# Reading a minibinder interface on serine acetyltransferase

The target is serine acetyltransferase from Staphylococcus aureus, an enzyme of cysteine biosynthesis. The site is a mostly helical surface where nonpolar side chains mix with polar and positively charged ones. A 65-residue minibinder meets it with two helices.

Target sequence: MLKRMRDDIKMVFEQDPAARSTLEVITTYAGLHAVWSHLIAHKLYNQKKYVAARAISQISRFFTGIEIHPGAKIGKRLFIDHGMGVVIGETCTIGDNVTIYQGVTLGGTGKERGKRHPDIGDNVLIAAGAKVLGNIKINSNVNIGANSVVLQSVPSYSTVVGIPGHIVKQDGVRVGKTFDHRHLPDPIYEQIKHLERQLEKTRNGEIQDDYII

Starting binder: SPEEEADANAAFFKEIVRQLQRMLAASSSRANSRFLAFLIAQLQFLFEDDADEQIPLRAERRRQQ

Structure prediction before any mutation:
Amino acid sequence: MLKRMRDDIKMVFEQDPAARSTLEVITTYAGLHAVWSHLIAHKLYNQKKYVAARAISQISRFFTGIEIHPGAKIGKRLFIDHGMGVVIGETCTIGDNVTIYQGVTLGGTGKERGKRHPDIGDNVLIAAGAKVLGNIKINSNVNIGANSVVLQSVPSYSTVVGIPGHIVKQDGVRVGKTFDHRHLPDPIYEQIKHLERQLEKTRNGEIQDDYII
Amino acid sequence: SPEEEADANAAFFKEIVRQLQRMLAASSSRANSRFLAFLIAQLQFLFEDDADEQIPLRAERRRQQ
């Protein structure tokens, strides 16, 4: 456990050039606090101490703005950047070297019992505000664009954007719409354009809104 | 060795906890004191939990012939 925590500190220095000292990282990185609190909560959950586990998770949420259900299974070197408004559901699995930005939801689509949350592979990036919903699999080496709504499983080495999410790059090859990697800092503009098209299609009866809330 | 790495990791976090305890003692902010208390408690719990996980390994090594 302590080795994992030291590796998490090293990961922050590798990922964030603004990180200057170990004490700064331990005191100011909400993503670490949330993950480390989850190590406690998950152990209690596996001991069937559900109230205590949820209490630890909720205390962590109070301090970090990040909600990780104690049942979630989290791999090594999870980097939660900024973190405010991240929600990770009970039946989620997350592999190694995953990066999650603020406002991301890994959740369900209904009031189901049992396995109802996503499985995330290794080396996945989930950009700000994206929603990954349902019992679906995000395979390894996938990038999910900001504010995307992903309702279907995604194969390895893919880039997904939009509402609903669709693959725009797979195995390094562009698929369908042009995707300009040089302007990744402006994903909101691309989502606005996507929403404009979806609204026009909805007005014309071209698309079914089964997943729009 | 596994024991030397474990002892080094424990010493590392023990020093961090000591530094946080000094920051807590110097703090005049109620919000900052609550946050530092949260961090200290989290680290102490995880440190104690890791020590408990290592007890069987140390006992097993002593019984080797």
């Amino acid at each position: 456990m302590l080795k994992r925590m030291r590796d998490d500190i090293k990961m922050v220095f590798e990922q964030d050039p603004a990180a200057r000292s170990t004490l700064e990282v331990i005191t100011t990185y909400a993503g670490l606090h949330a993950v480390w609190s989850h190590l406690i909560a998950h152990k209690l959950y596996n001991q069937k101490k559900y109230v205590a586990a949820r209490a630890i998770s909720q205390i962590s949420r109070f301090f970090t703005g990040i909600e990780i259900h104690p049942g979630a299974k989290i791999g090594k070197r999870l980097f939660i950047d900024h973190g405010m408004g991240v929600v990770i559901g009970e039946t989620c699995t997350i592999g190694d070297n995953v990066t999650i930005y603020q406002g991301v939801t890994l959740g369900g689509t209904g009031k189901e019992r049992g396995k109802r949350h996503p499985d995330i592979g290794d080396n996945v990036l989930i950009a700000a505000g994206a929603k990954v919903l349902g019992n679906i699999k995000i395979n390894s080496n996938v990038n999910i664009g900001a504010n995307s709504v992903v309702l279907q499983s995604v194969p390895s080495y893919s880039t997904v954007v939009g509402i609903p999410g669709h693959i725009v790059k797979q195995d390094g090859v562009r698929v369908g719409k042009t995707f300009d990697h040089r302007h990744l800092p402006d994903p909101i503009y691309e989502q606005i354009k996507h929403l404009e098209r979806q609204l026009e299609k909805t007005r014309n009866g071209e698309i079914q809104d089964d997943y729009i809330i | 060795s596994p024991e030397e790495e474990a002892d080094a990791n424990a010493a590392f976090f023990k020093e961090i906890v000591r530094q946080l305890q000094r920051m807590l003692a110097a703090s005049s902010s109620r919000a900052n004191s609550r946050f530092l208390a949260f961090l200290i408690a989290q680290l102490q719990f995880l440190f104690e939990d890791d020590a408990d996980e290592q007890i069987p390994l140390r006992a097993e090594r002593r019984r080797q012939q």

Every structure and outcome here is computed, and none comes from a binding experiment. Each round makes one substitution in the current lead, the best binder so far.

## Round 1: F12W

What happens when F12W enlarges an aromatic ring on the binder's first helix?

Prediction: The modelled interface deteriorates. Binder Phe12 rests against the target's Arg6, Ile9 and Thr22, whereas the tryptophan variant cannot be placed reliably. The larger ring may not fit.

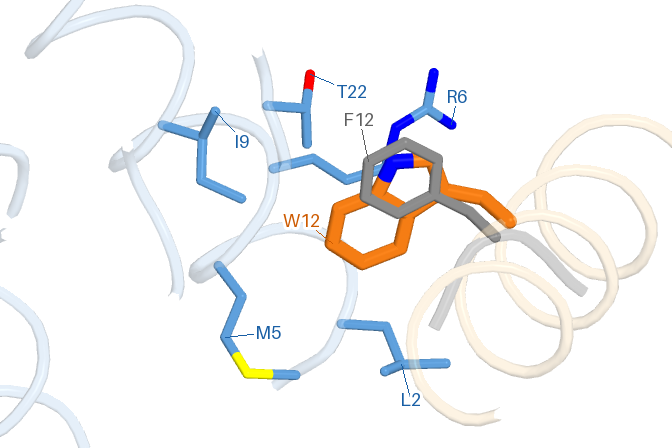
F12W, with the old side chain gray, the new one orange, and target Leu2, Met5, Arg6, Ile9 and Thr22 blue. Throughout, dashed lines are the polar contacts of just the one model drawn; the text follows the consensus of the predictions, so the two can differ.

## Round 2: D50L

How does the binder fare when D50L removes a charge from its second helix?

Prediction: The calculation disfavors it. Binder Asp50 touches target Leu2 and hydrogen-bonds to the backbone of target Met1. A leucine side chain cannot make that bond, which may be why the variant's position is uncertain.

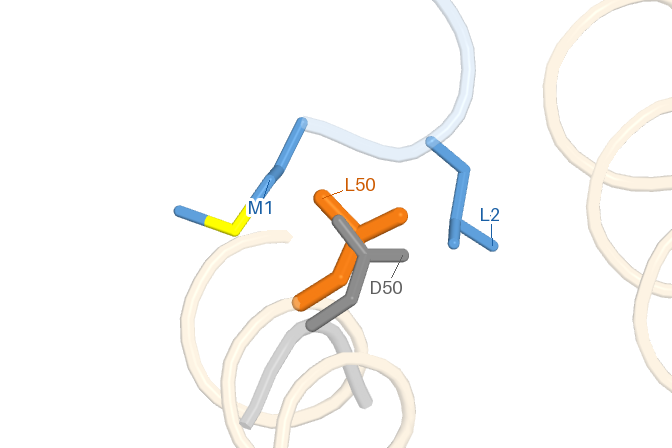
D50L beside target Met1 and Leu2.

## Round 3: F12E

Does F12E, which puts an acid near target Arg6, suit the site?

Prediction: Glutamate is disfavored. A salt bridge is conceivable, but no dependable binding arrangement emerges. Charge apparently cannot replace the ring's contacts with target Arg6, Ile9 and Thr22.

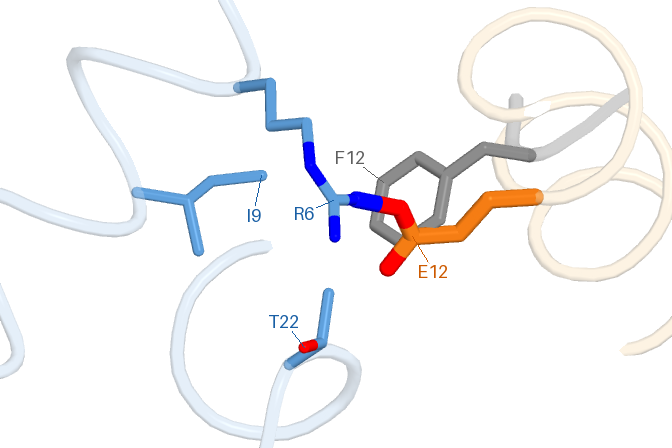
F12E near target Arg6, Ile9 and Thr22.

## Round 4: F12D

What about the shorter acid of F12D?

Prediction: The modelled interface deteriorates, leaving the starting binder as the current lead. The model cannot settle on a placement, perhaps because aspartate offers little of the nonpolar surface that binder Phe12 presents to target Ile9.

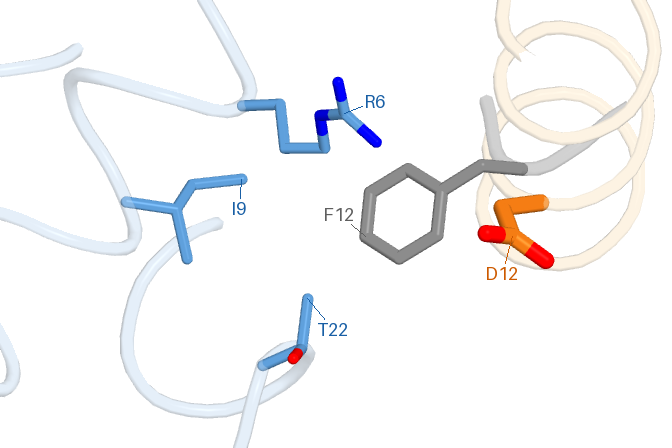
F12D with target Arg6, Ile9 and Thr22.

## Round 5: D49F

What follows when D49F trades an acid for a ring on the second helix?

Prediction: The modelled interface improves greatly, and D49F joins the current lead. Binder Asp49 forms a salt bridge with target Lys43. Phenylalanine gives that up but still lies against the lysine, and also reaches target Met1 and Ile40, suggesting that covering nonpolar surface is worth more here than pairing charges.

Nearby changes may contribute. Binder Leu46 now meets target Leu39, while binder Asp50 and Glu53 gain hydrogen bonds to the target backbone at Leu2 and Met1, respectively.

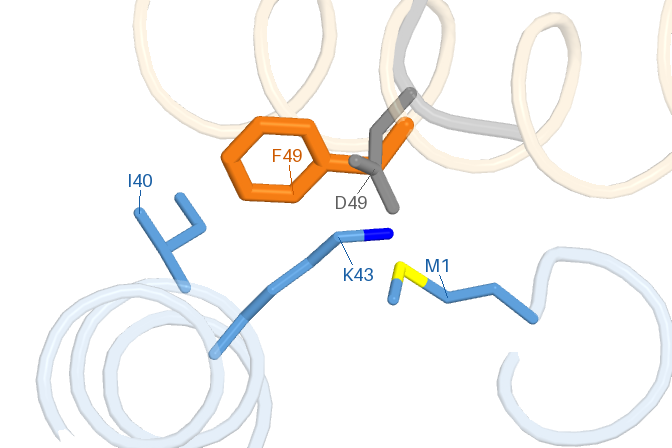
D49F among target Met1, Ile40 and Lys43.

## Round 6: E53I

One helical turn along, what does E53I do by making another acidic position nonpolar?

Prediction: It is strongly disfavored. Binder Glu53 hydrogen-bonds to the backbone of target Met1, while isoleucine finds no lasting partner. A polar contact seems to be lost with nothing in return.

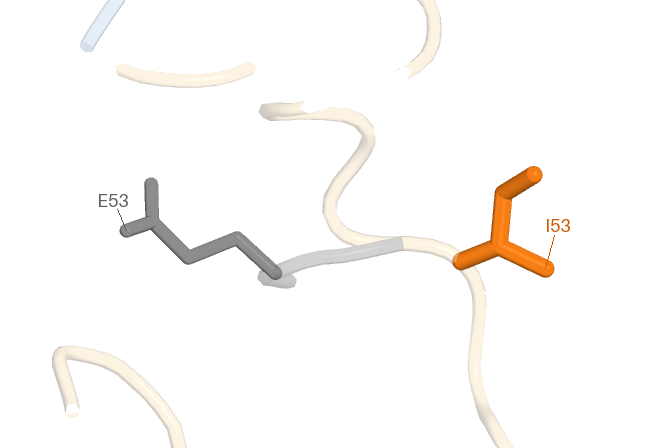
E53I, with the old binder overlaid on the new pose and no target residue near enough to draw.

## Round 7: L43Y

How is the tyrosine of L43Y received in the middle of the second helix?

Prediction: The modelled interface deteriorates sharply. Binder Leu43 leans on target Trp36, and with tyrosine there is no trustworthy pose to inspect. The extra bulk or the hydroxyl may be hard to accommodate.

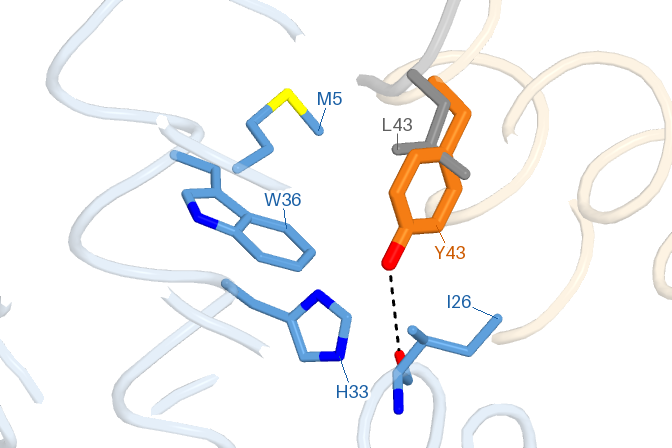
L43Y with target Met5, Ile26, His33 and Trp36.

## Round 8: L46F

What if L46F adds bulk to that helix while staying nonpolar?

Prediction: The calculation heavily disfavors this. Binder Leu46 nestles among target Met1, Met5, Trp36, Leu39 and Ile40, and phenylalanine keeps all but Leu39. Binder Asn9, Phe12 and Leu43 also lose packing against target Arg6, Ile9 and Trp36, respectively, as though the ring nudges both helices out of place.

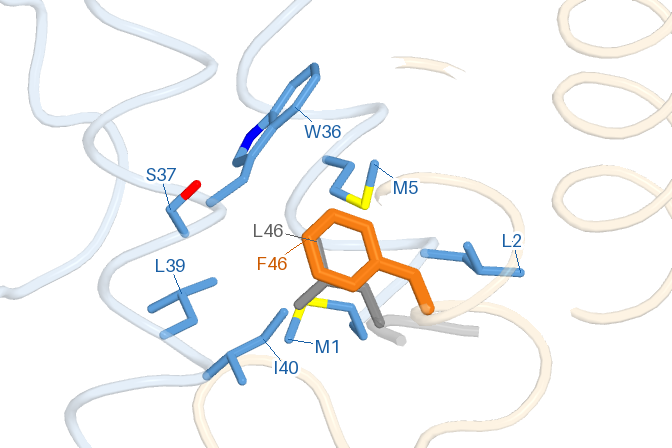
L46F amid target residues including Met1, Met5, Trp36, Leu39 and Ile40.

## Round 9: F12I

Can the branched, nonpolar side chain of F12I stand in for a ring?

Prediction: The modelled interface deteriorates markedly. Isoleucine only grazes target Arg6 and misses Ile9 and Thr22. Distant contacts go too, including the hydrogen bond from binder Glu53 to target Met1. Taken together, the variants here suggest that phenylalanine's size and flat shape matter.

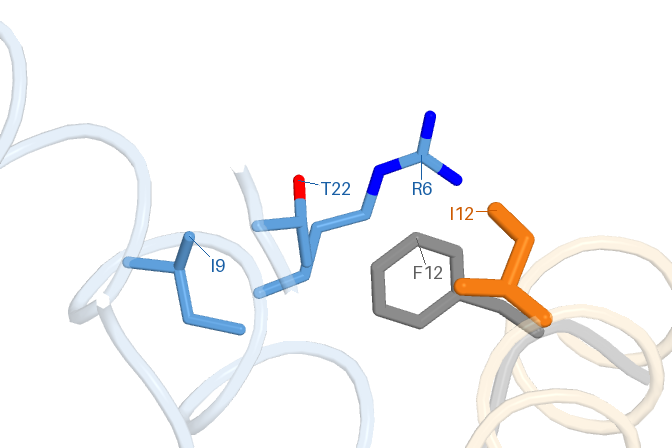
F12I beside target Arg6, Ile9 and Thr22.

## Round 10: Q42M

What comes of Q42M, which swaps an amide for a thioether on the second helix?

Prediction: The calculation favors it, and the current lead becomes Q42M/D49F. Binder Gln42 touches target Trp36 and hydrogen-bonds to Ser37 and the His33 backbone. Methionine fits against the same residues without those bonds. It plausibly fills the space while avoiding the cost of stripping water from an amide.

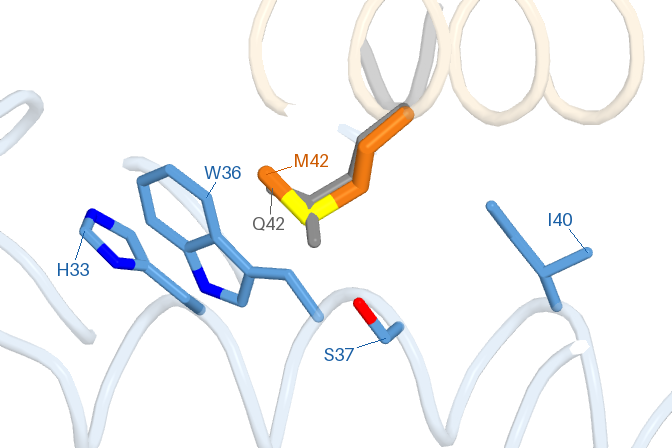
Q42M with target His33, Trp36, Ser37 and Ile40.

## Round 11: F47I

How does F47I, replacing a second-helix ring with a branched chain, turn out?

Prediction: The modelled interface improves, so the current lead is now Q42M/F47I/D49F. Either side chain contacts target Leu2. Elsewhere, binder Glu53 settles against target Met1, while binder Met23 leaves target Leu23. These shifts do not clearly explain the gain.

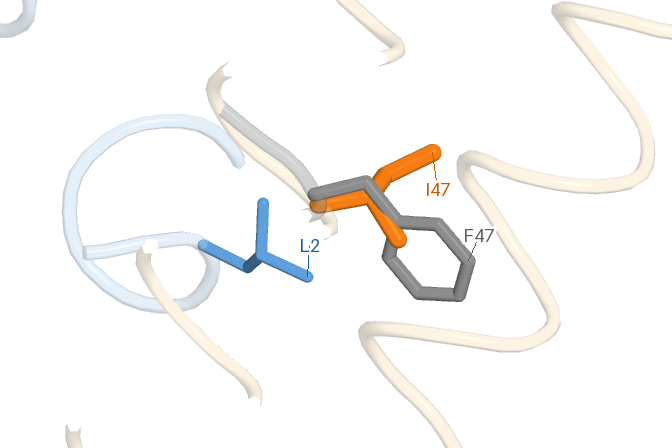
F47I next to target Leu2.

## Round 12: D50L

With its neighbors changed, how does the binder's position 50 respond to D50L?

Prediction: The substitution is strongly disfavored. Binder Asp50 here hydrogen-bonds to the backbone of target Met1 and Leu2, whereas leucine merely touches Leu2. The salt bridge between binder Glu5 and target Lys3 also disappears. Both tests suggest that aspartate anchors the start of the target chain.

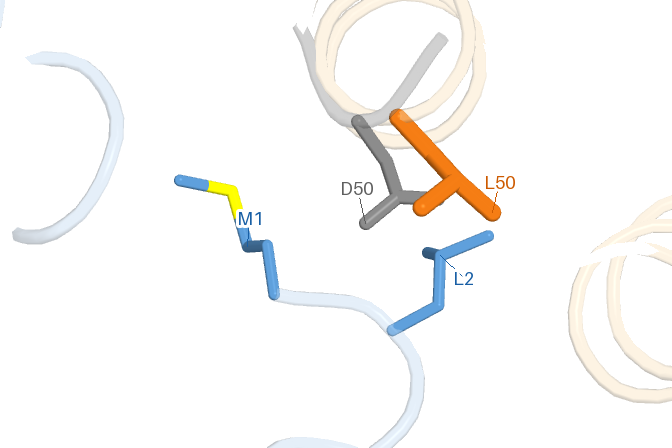
D50L alongside target Met1 and Leu2.

## Round 13: F35H

What is the effect of F35H, a more polar ring early in the second helix?

Prediction: The modelled interface is essentially unchanged, and the current lead stays. Binder Phe35 lies against target Thr27, His33 and Phe63. Histidine instead hydrogen-bonds to the Thr27 backbone, which may offset the lost packing.

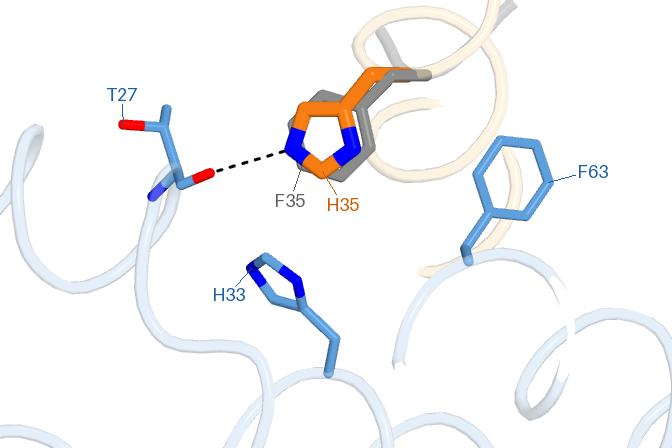
F35H among target Thr27, His33 and Phe63.

## Round 14: D52E

Does lengthening a second-helix acid through D52E make a difference?

Prediction: The calculation is roughly indifferent, and the substitution is not kept. Binder Asp52 has no persistent target contact, and glutamate just brushes target Lys43. Although binder Glu53 regains its hydrogen bond to target Met1, position 52 appears peripheral.

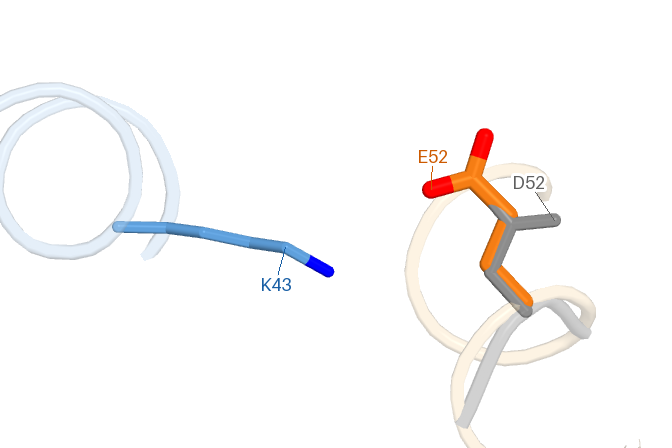
D52E near target Lys43.

## Round 15: L39Y

What results when L39Y gives the second helix a ring capable of hydrogen bonding?

Prediction: The modelled interface deteriorates severely. Binder Leu39 contacts target Thr27 and His33. Tyrosine keeps both and reaches target Ile26, bonding to its backbone. However, binder Phe35 loses target Thr27 and binder Phe38 loses target Ser60, so the new bond may come at the neighbors' expense.

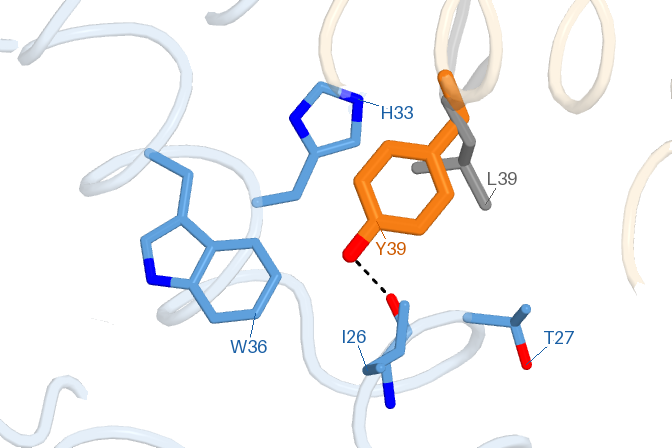
L39Y with target Ile26, Thr27, His33 and Trp36.

## What this target wants from a binder

The best design overall is Q42M/F47I/D49F. The calculation favors it far above the start and models its interface with confidence.

Final binder: SPEEEADANAAFFKEIVRQLQRMLAASSSRANSRFLAFLIAMLQFLIEFDADEQIPLRAERRRQQ

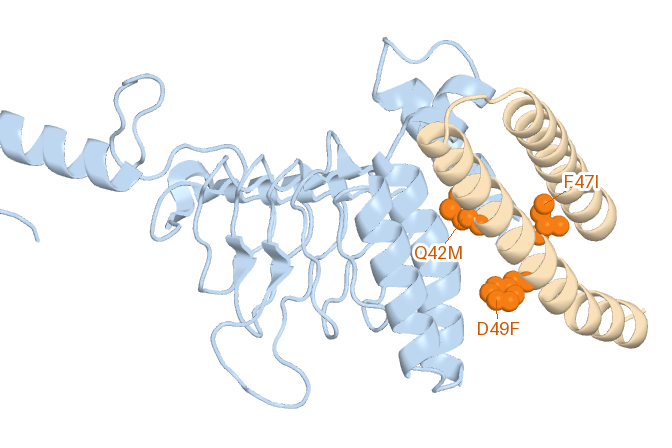
The final complex, with the target pale blue, the binder pale orange and the Q42M/F47I/D49F side chains as orange spheres.

The predictions favor a closely fitted nonpolar core. On the binder's first helix, Phe12 and Phe13 cover target Arg6 and Ile9. On the second, Phe35 and Phe38 meet target Phe63, while leucines at 39, 43 and 46 and methionine at 42 line the region around target His33 and Trp36. Isoleucine is preferred at 47 and phenylalanine at 49. Beside this core, binder Asp50 and Glu53 suit the start of the target chain.

Histidine at binder position 35 and glutamate at 52 are tolerated. The predictions argue against replacing Phe12, enlarging the core leucines into aromatics, or making positions 50 and 53 nonpolar.